# Reading a minibinder's interface with RepA

The surface covered here is mainly one helix of replication protein RepA from Euryarchaeota, along with its flanking loops and the edge of nearby strands. The target sequence may represent just one domain of the protein.

Target sequence: MYQMWLYMEGVRLTPVRRAPSKHRKIKDIDEKDIRISLIGAVISKKDFEFILDDGTGQINVICEEDVDFKEGDLVRVVGRLFTDVVQAEIVKKVEDMDMDLYNSVYELIKEYF

Starting binder, 63 residues: QPRREYLETLRALRERQPGVFEYMPGGAIEAAEIEGDEDFDRRAAAFLPDFRRLLREAAARRQ

A model of the two together, with the target as the first chain:
């Protein structure tokens, strides 16, 4: 009983964390990447699969659920990298994003960080 | 003061361009403690002038 209270009240040995995603453009994907975040346009959508094009390349994305995105939509994909396919954990439509700013900031971050 | 200026710039960005904010170094670290990270502070200080210029240019394009 007392040990359950201690556990429930926030005694932690070590927080369990997933590996953080690395923000990538497709041209910069490292084969050693585990979890990546991509932004691009949906091309060639099927039931549980689509091609993502971010202007630097194309990559297949596999979803676990049927998604209501269509060709031409701008989406953010966070998922695990398997060779040249991303198994999506999150797919969200991106709205009102300044892609010119994003692209410029992406390259600037690579220079300084 | 460069760290404070960087964090203030991030706060303004978060309100206007949350998608871009998610890519900024220190965004997730702001939810955690980052005090005393001298390497982060040096990189952020070097980055900030160019970052502010990009933000001003982006704002000018939207007008």
């Amino acid at each position: 009983m007392y040990q359950m209270w201690l556990y429930m009240e926030g005694v932690r040995l070590t927080p369990v964390r997933r590996a953080p995603s690395k923000h990538r453009k497709i041209k910069d994907i490292d084969e050693k990447d585990i979890r990546i975040s991509l932004i691009g346009a949906v091309i060639s959508k099927k039931d549980f699969e689509f091609i993502l094009d971010d202007g630097t390349g194309q990559i297949n994305v596999i979803c676990e659920e049927d998604v209501d995105f269509k060709e031409g939509d701008l989406v953010r994909v966070v998922g695990r990298l398997f060779t040249d396919v991303v198994q999506a954990e999150i797919v969200k439509k991106v709205e009102d994003m300044d892609m010119d700013l994003y692209n410029s900031v992406y390259e600037l971050i690579k220079e300084y960080f | 003061q460069p760290r404070r200026e960087y964090l203030e710039t991030l706060r303004a960005l978060r309100e206007r361009q949350p998608g871009v904010f998610e890519y900024m170094p220190g965004g997730a670290i702001e939810a955690a403690e980052i005090e005393g990270d001298e390497d982060f502070d040096r990189r952020a200080a070097a980055f900030l002038p160019d970052f502010r210029r990009l933000l001003r240019e982006a704002a000018a394009r939207r007008q």

The binder's second helix, the following loop and its third helix lie against a largely nonpolar stretch of the target, from Leu101 to Phe113. All structures and effects on binding come from computer modelling, not measurement. Each variant is compared with the reference, the best design so far, which is initially the starting binder.

## Arg43 to Met

Q: What happens when Arg43, in the binder's third helix, becomes methionine?

A: The mutation is computed to be neutral. Arginine hydrogen-bonds to the backbone of target Tyr112 and touches Phe113, whereas methionine only rests against Tyr112. The binder shifts and its Tyr23 gains a hydrogen bond to target Arg76, which may compensate.

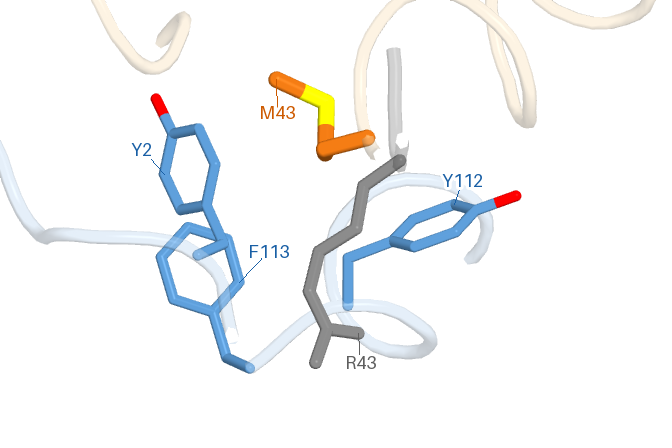
Arg43 to Met near target Tyr112 and Phe113, with the old side chain gray, the new one orange and target residues blue. Only one of the repeated predictions is pictured each time, with dashes for its possible hydrogen bonds; the description keeps to bonds found in a majority of the models.

## Asp50 to Asn

Q: How does the binder fare with asparagine for Asp50 in the same helix?

A: Predicted binding is essentially unchanged. Both residues touch target Leu108 and hydrogen-bond to Tyr112, so the negative charge appears dispensable.

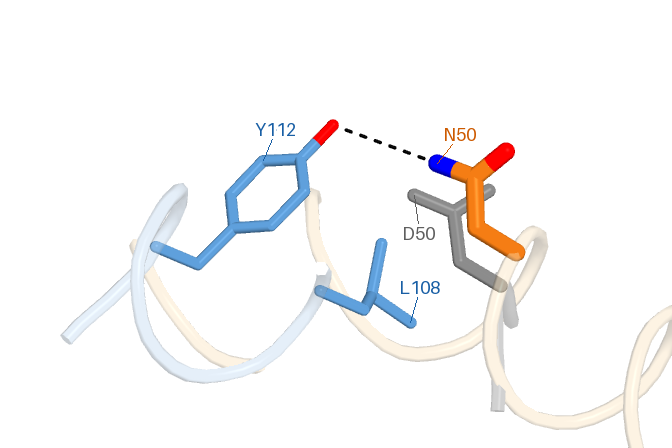
Asp50 to Asn beside target Leu108 and Tyr112.

## Val20 to Leu

Q: What does leucine do in place of Val20 in the binder's second helix?

A: It makes no appreciable computed difference. Leucine keeps valine's contacts with target Leu101 and Tyr102 and also reaches Val105, while binder Glu22 gains a salt bridge to target Lys92. Added contacts need not bring an advantage.

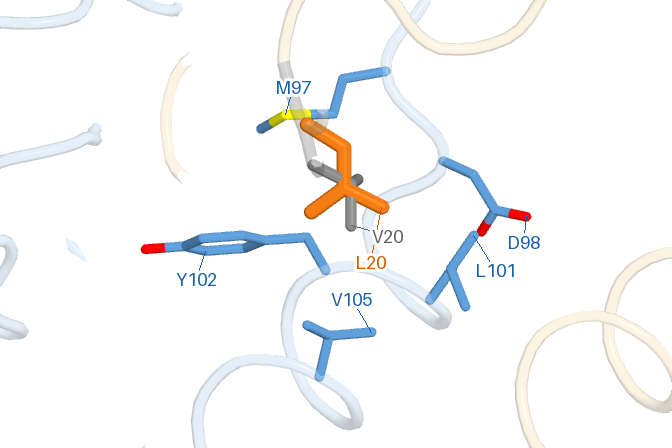
Val20 to Leu among target Leu101, Tyr102 and Val105.

## Phe47 to Gln

Q: What follows from putting glutamine at Phe47 in the binder's third helix?

A: This is computed to be unfavorable. The ring lies against target Leu108, Ile109, Tyr112 and Phe113; glutamine offers only a hydrogen bond to the Leu108 backbone. The binder moves, and its Phe40, Arg43 and Ala46 lose packing too. A polar amide probably cannot replace the nonpolar cover over this patch.

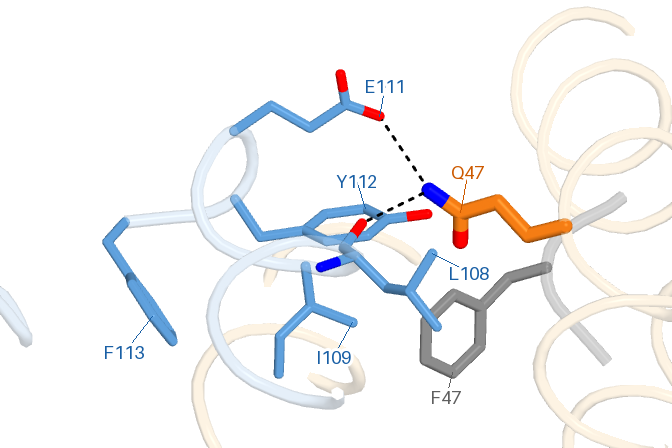
Phe47 to Gln with target Leu108, Ile109, Tyr112 and Phe113.

## Phe47 to Lys

Q: And with lysine at that position?

A: The computed effect is strongly unfavorable. Lysine hydrogen-bonds to the backbone of target Leu108 and pairs with Glu111, but the ring's packing is gone. In the shifted pose, binder Phe40 and Arg43 also lose their packing against target Phe113. A salt bridge seems a poor exchange for hydrophobic contact here.

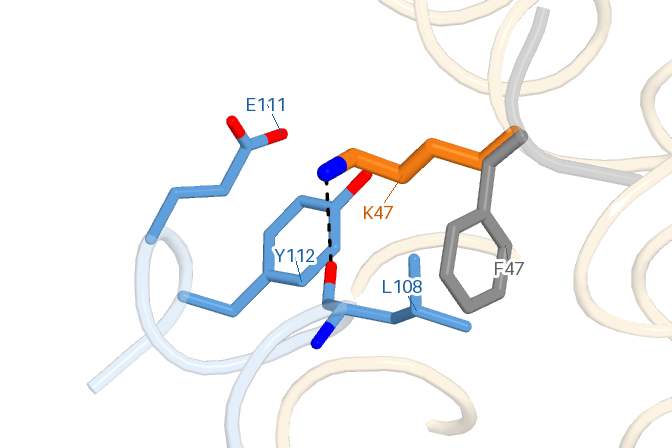
Phe47 to Lys near target Leu108, Glu111 and Tyr112, with the old binder laid onto the new pose.

## Ala44 to Val

Q: How does valine compare with Ala44 in the binder's third helix?

A: The two are computed to be about equal. Alanine only grazes target Phe113, and valine makes fuller contact without evident benefit.

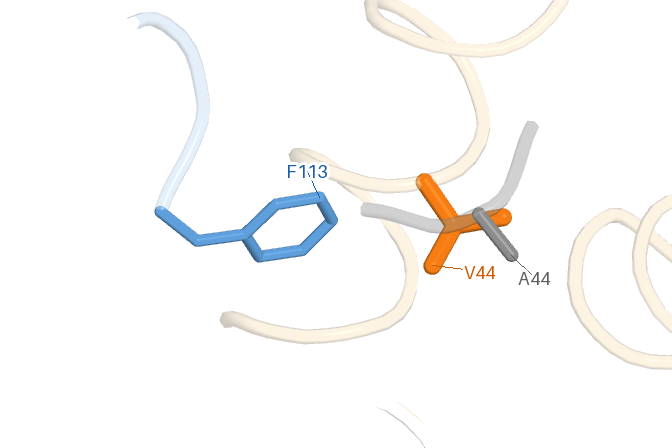
Ala44 to Val beside target Phe113.

## Ala46 to His

Q: What is the effect of histidine at Ala46, further along that helix?

A: The prediction hardly moves. Histidine leans on target Tyr112 as alanine does, so there appears to be room for a larger residue.

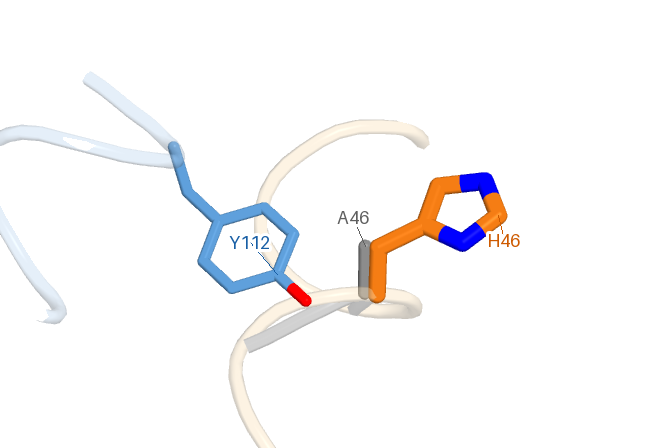
Ala46 to His beside target Tyr112, with the old binder laid onto the new pose.

## Ala46 to Phe

Q: What about phenylalanine there?

A: It is computed to be highly unfavorable. Alanine sits against target Tyr112, but this variant cannot be placed reliably on the target, so contacts cannot explain the result. Since histidine is tolerated, simply having a ring is unlikely to be the cause.

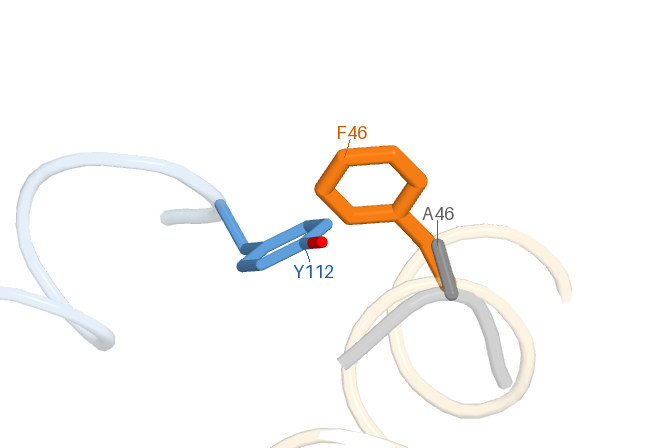
Ala46 to Phe beside target Tyr112, with the variant laid onto the earlier design's pose.

## Phe47 to Val

Q: How does binder position 47 respond to valine?

A: The computed outcome is neutral. Valine loses target Ile109 but still meets Leu108, Tyr112 and Phe113. Other contacts rearrange, with binder Tyr6 reaching target Phe113. Taken with glutamine and lysine, this suggests that nonpolar character matters more than aromaticity here.

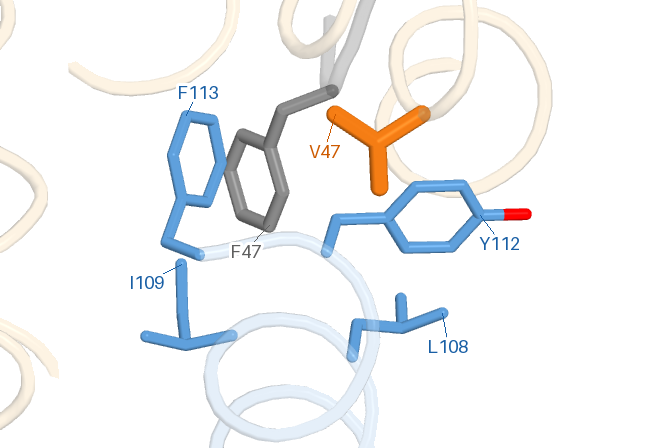
Phe47 to Val with target Leu108, Ile109, Tyr112 and Phe113.

## Arg62 to Ile

Q: What happens if Arg62, near the binder's C-terminus, becomes isoleucine?

A: Predicted binding stays level. Arginine merely brushes target Asp98 and isoleucine makes no lasting contact, as fits a peripheral position.

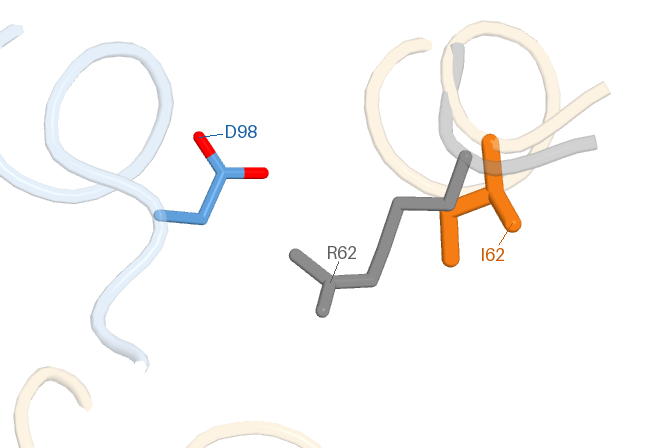
Arg62 to Ile near target Asp98.

## Met24 to Leu

Q: How does leucine perform at Met24, in the loop after the binder's second helix?

A: The swap is computed to be neutral. Both side chains cover target Val105 and Ile109, as might be expected of hydrophobic residues of similar size.

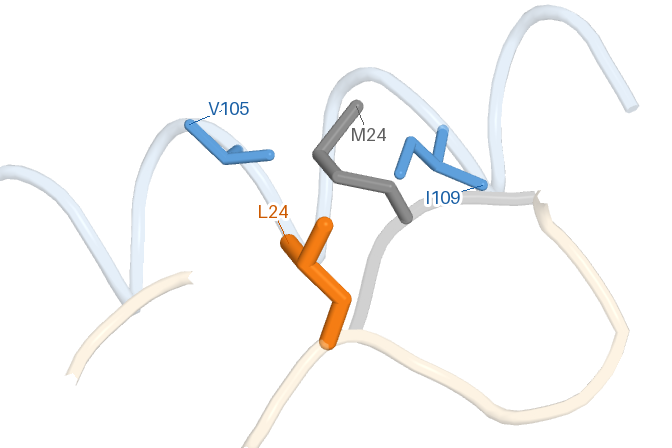
Met24 to Leu at target Val105 and Ile109, with the old binder laid onto the new pose.

## Gln17 to Leu

Q: What comes of leucine at Gln17, in the loop before the binder's second helix?

A: No clear change is predicted. Glutamine touches target Leu101, while leucine meets Tyr102 in an altered pose. Binder Tyr6 gains contact with target Phe113 and binder Arg61 loses its salt bridge to target Asp98, so gains and losses may cancel.

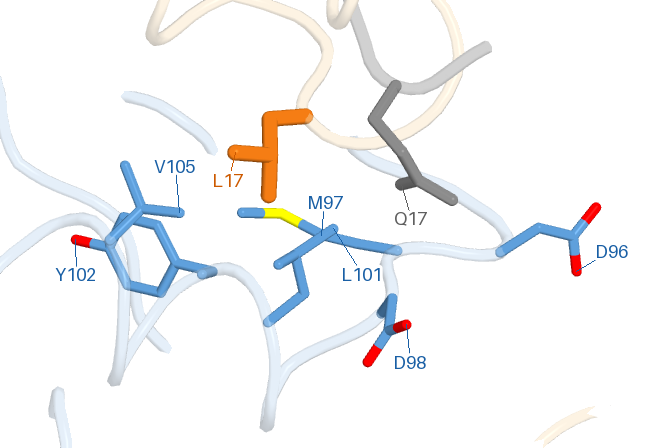
Gln17 to Leu near target Leu101 and Tyr102.

## Ala46 to Gln

Q: What does glutamine do at binder position 46?

A: Its computed effect is negligible. It keeps alanine's contact with target Tyr112, and a shift brings binder Ile29 and Glu33 against target Trp5. Like histidine, it suggests that a larger polar residue can be accommodated.

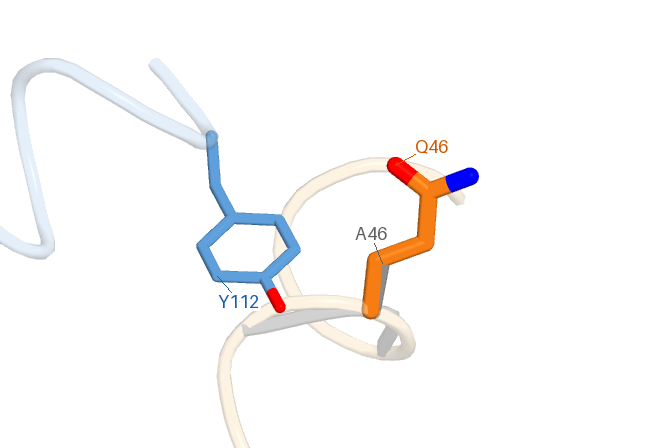
Ala46 to Gln beside target Tyr112, with the old binder laid onto the new pose.

## Tyr23 to Ile

Q: What is the result of isoleucine at Tyr23 in the binder's second helix?

A: The mutation is computed to be strongly favorable, and this variant becomes the reference. Tyrosine touches target His23, Ile39, Met97 and Tyr102. Isoleucine keeps His23 and Tyr102 but trades the others for Tyr106 and Ile109 on the target helix. The binder resettles, and its Gln17 now meets target Met97 and Asp98 and hydrogen-bonds to the Asp96 backbone. The compact, branched side chain plausibly lets the surfaces fit together better.

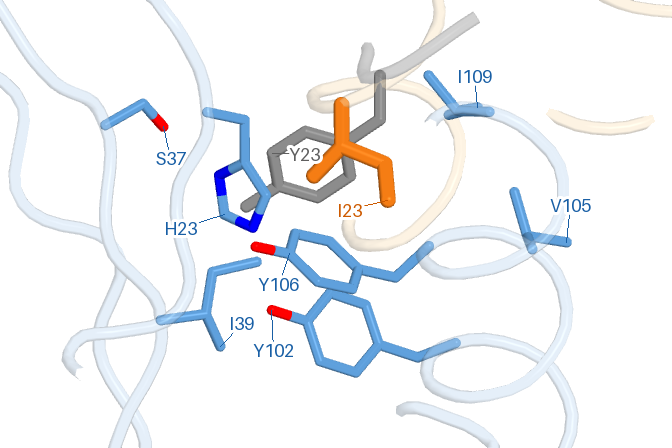
Tyr23 to Ile among target His23, Ile39, Tyr102, Tyr106 and Ile109.

## Glu22 to Val

Q: With Ile23 in place, what does valine do at the binder's neighboring Glu22?

A: It is computed to be neutral. Glutamate both lies against target Arg76 and forms a salt bridge with it. Valine keeps only the packing, so this charge pair seems to contribute little.

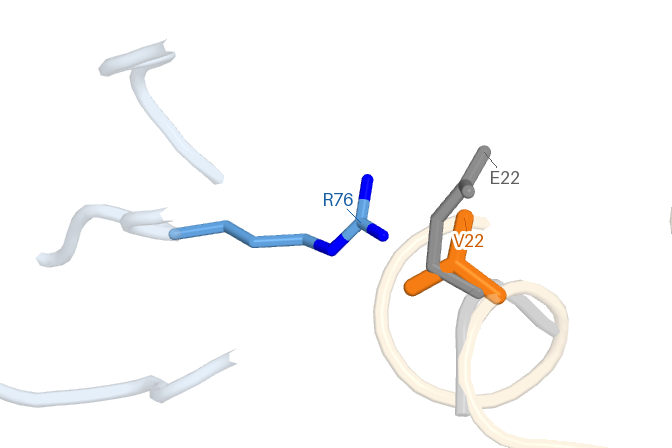
Glu22 to Val beside target Arg76.

## Ile23 to Val

Q: What happens when the binder's Ile23 becomes valine?

A: The change is computed to be unfavorable. One carbon shorter, valine retains target His23, Tyr102 and Tyr106 but no longer reaches Ile109. Binder Gln17 also loses its hold on target Asp96 and Met97. The site appears selective, suiting isoleucine better than either tyrosine or valine.

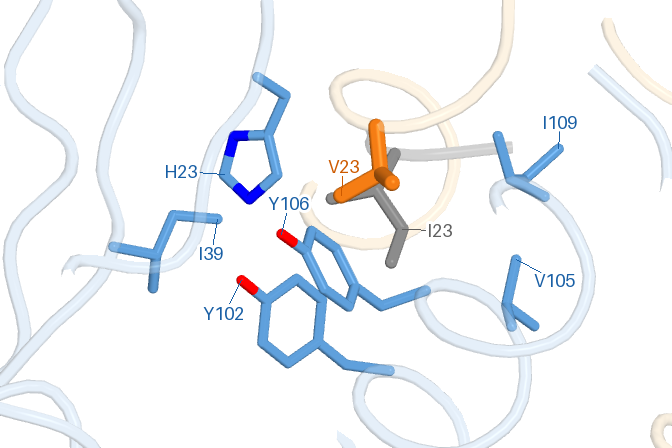
Ile23 to Val among target His23, Tyr102, Tyr106 and Ile109.

## Met24 to Gly

Q: How does the binder's loop respond to glycine at Met24?

A: A large unfavorable effect is computed. Methionine covers target Val105 and Ile109, while glycine makes no stable contact. The pose changes, and binder Gln17 loses its contacts with target Asp96, Met97 and Asp98. Since leucine is tolerated, lost hydrophobic bulk is a likely cause, perhaps with added loop flexibility.

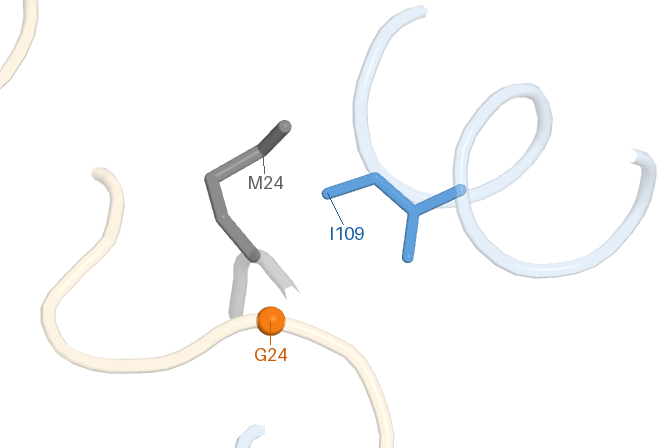
Met24 to Gly near target Ile109, with the old binder laid onto the new pose.

## Gly19 to Asp

Q: What does aspartate do at Gly19 in the binder's second helix?

A: It is computed to be favorable, and joins Ile23 in the new reference. Glycine scarcely reaches target Ile39, Val94 and Met97. Aspartate lies against Val94 and Met97 and takes over the salt bridge to Arg76 from binder Glu22. The benefit may come from combining packing with a better placed charge.

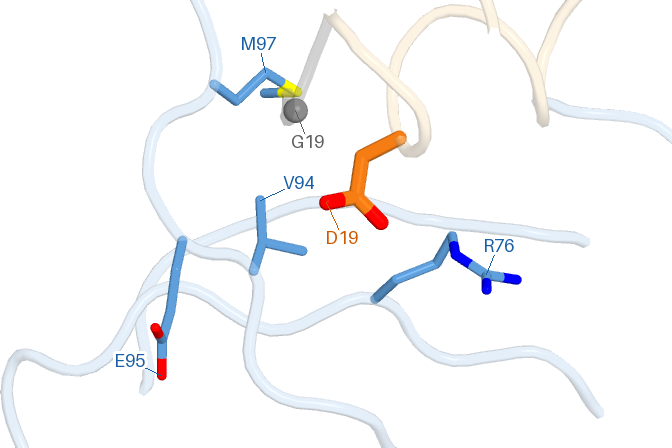
Gly19 to Asp with target Arg76, Val94 and Met97.

## Asp50 to Lys

Q: What follows from reversing the charge at binder Asp50 with lysine?

A: The computed result is about the same as for the reference. Lysine preserves the contact with target Leu108 and the hydrogen bond to Tyr112, adding packing against Tyr112 and a salt bridge to Glu111. With asparagine also neutral, charge seems to matter little here.

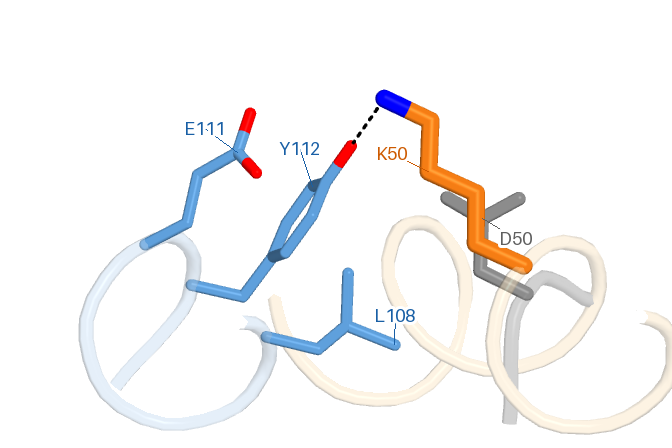
Asp50 to Lys with target Leu108, Glu111 and Tyr112.

## The resulting design

The best design carries Tyr23 to Ile and Gly19 to Asp. It is predicted to bind much better than the starting binder, with a confidently modelled interface.

Final binder: QPRREYLETLRALRERQPDVFEIMPGGAIEAAEIEGDEDFDRRAAAFLPDFRRLLREAAARRQ

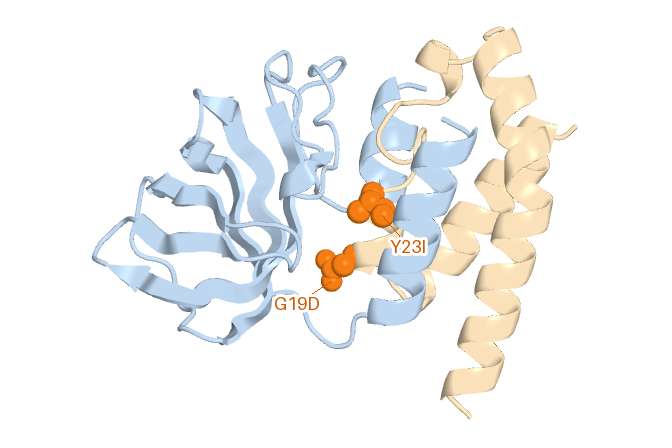
The final complex, with the target pale blue, the binder pale orange and side chains that differ from the start as orange spheres.

## What this target wants from a binder

The predictions favor nonpolar cover along the target helix, notably from binder positions 23, 24 and 47. Isoleucine is the best residue tried at 23, reaching target His23, Tyr102, Tyr106 and Ile109. Methionine or leucine at 24 covers target Val105 and Ile109, and phenylalanine or valine at 47 meets target Leu108, Tyr112 and Phe113. Binder Phe40, Phe51, Leu54, Leu55 and Ala58 extend this face, though their importance is untested.

Toward the edge, the predictions favor aspartate over glycine at binder position 19, beside target Arg76, Val94 and Met97. The salt bridges made from positions 22 and 50 make little computed difference. They argue against glutamine or lysine at 47, glycine at 24, tyrosine or valine at 23, and phenylalanine at 46.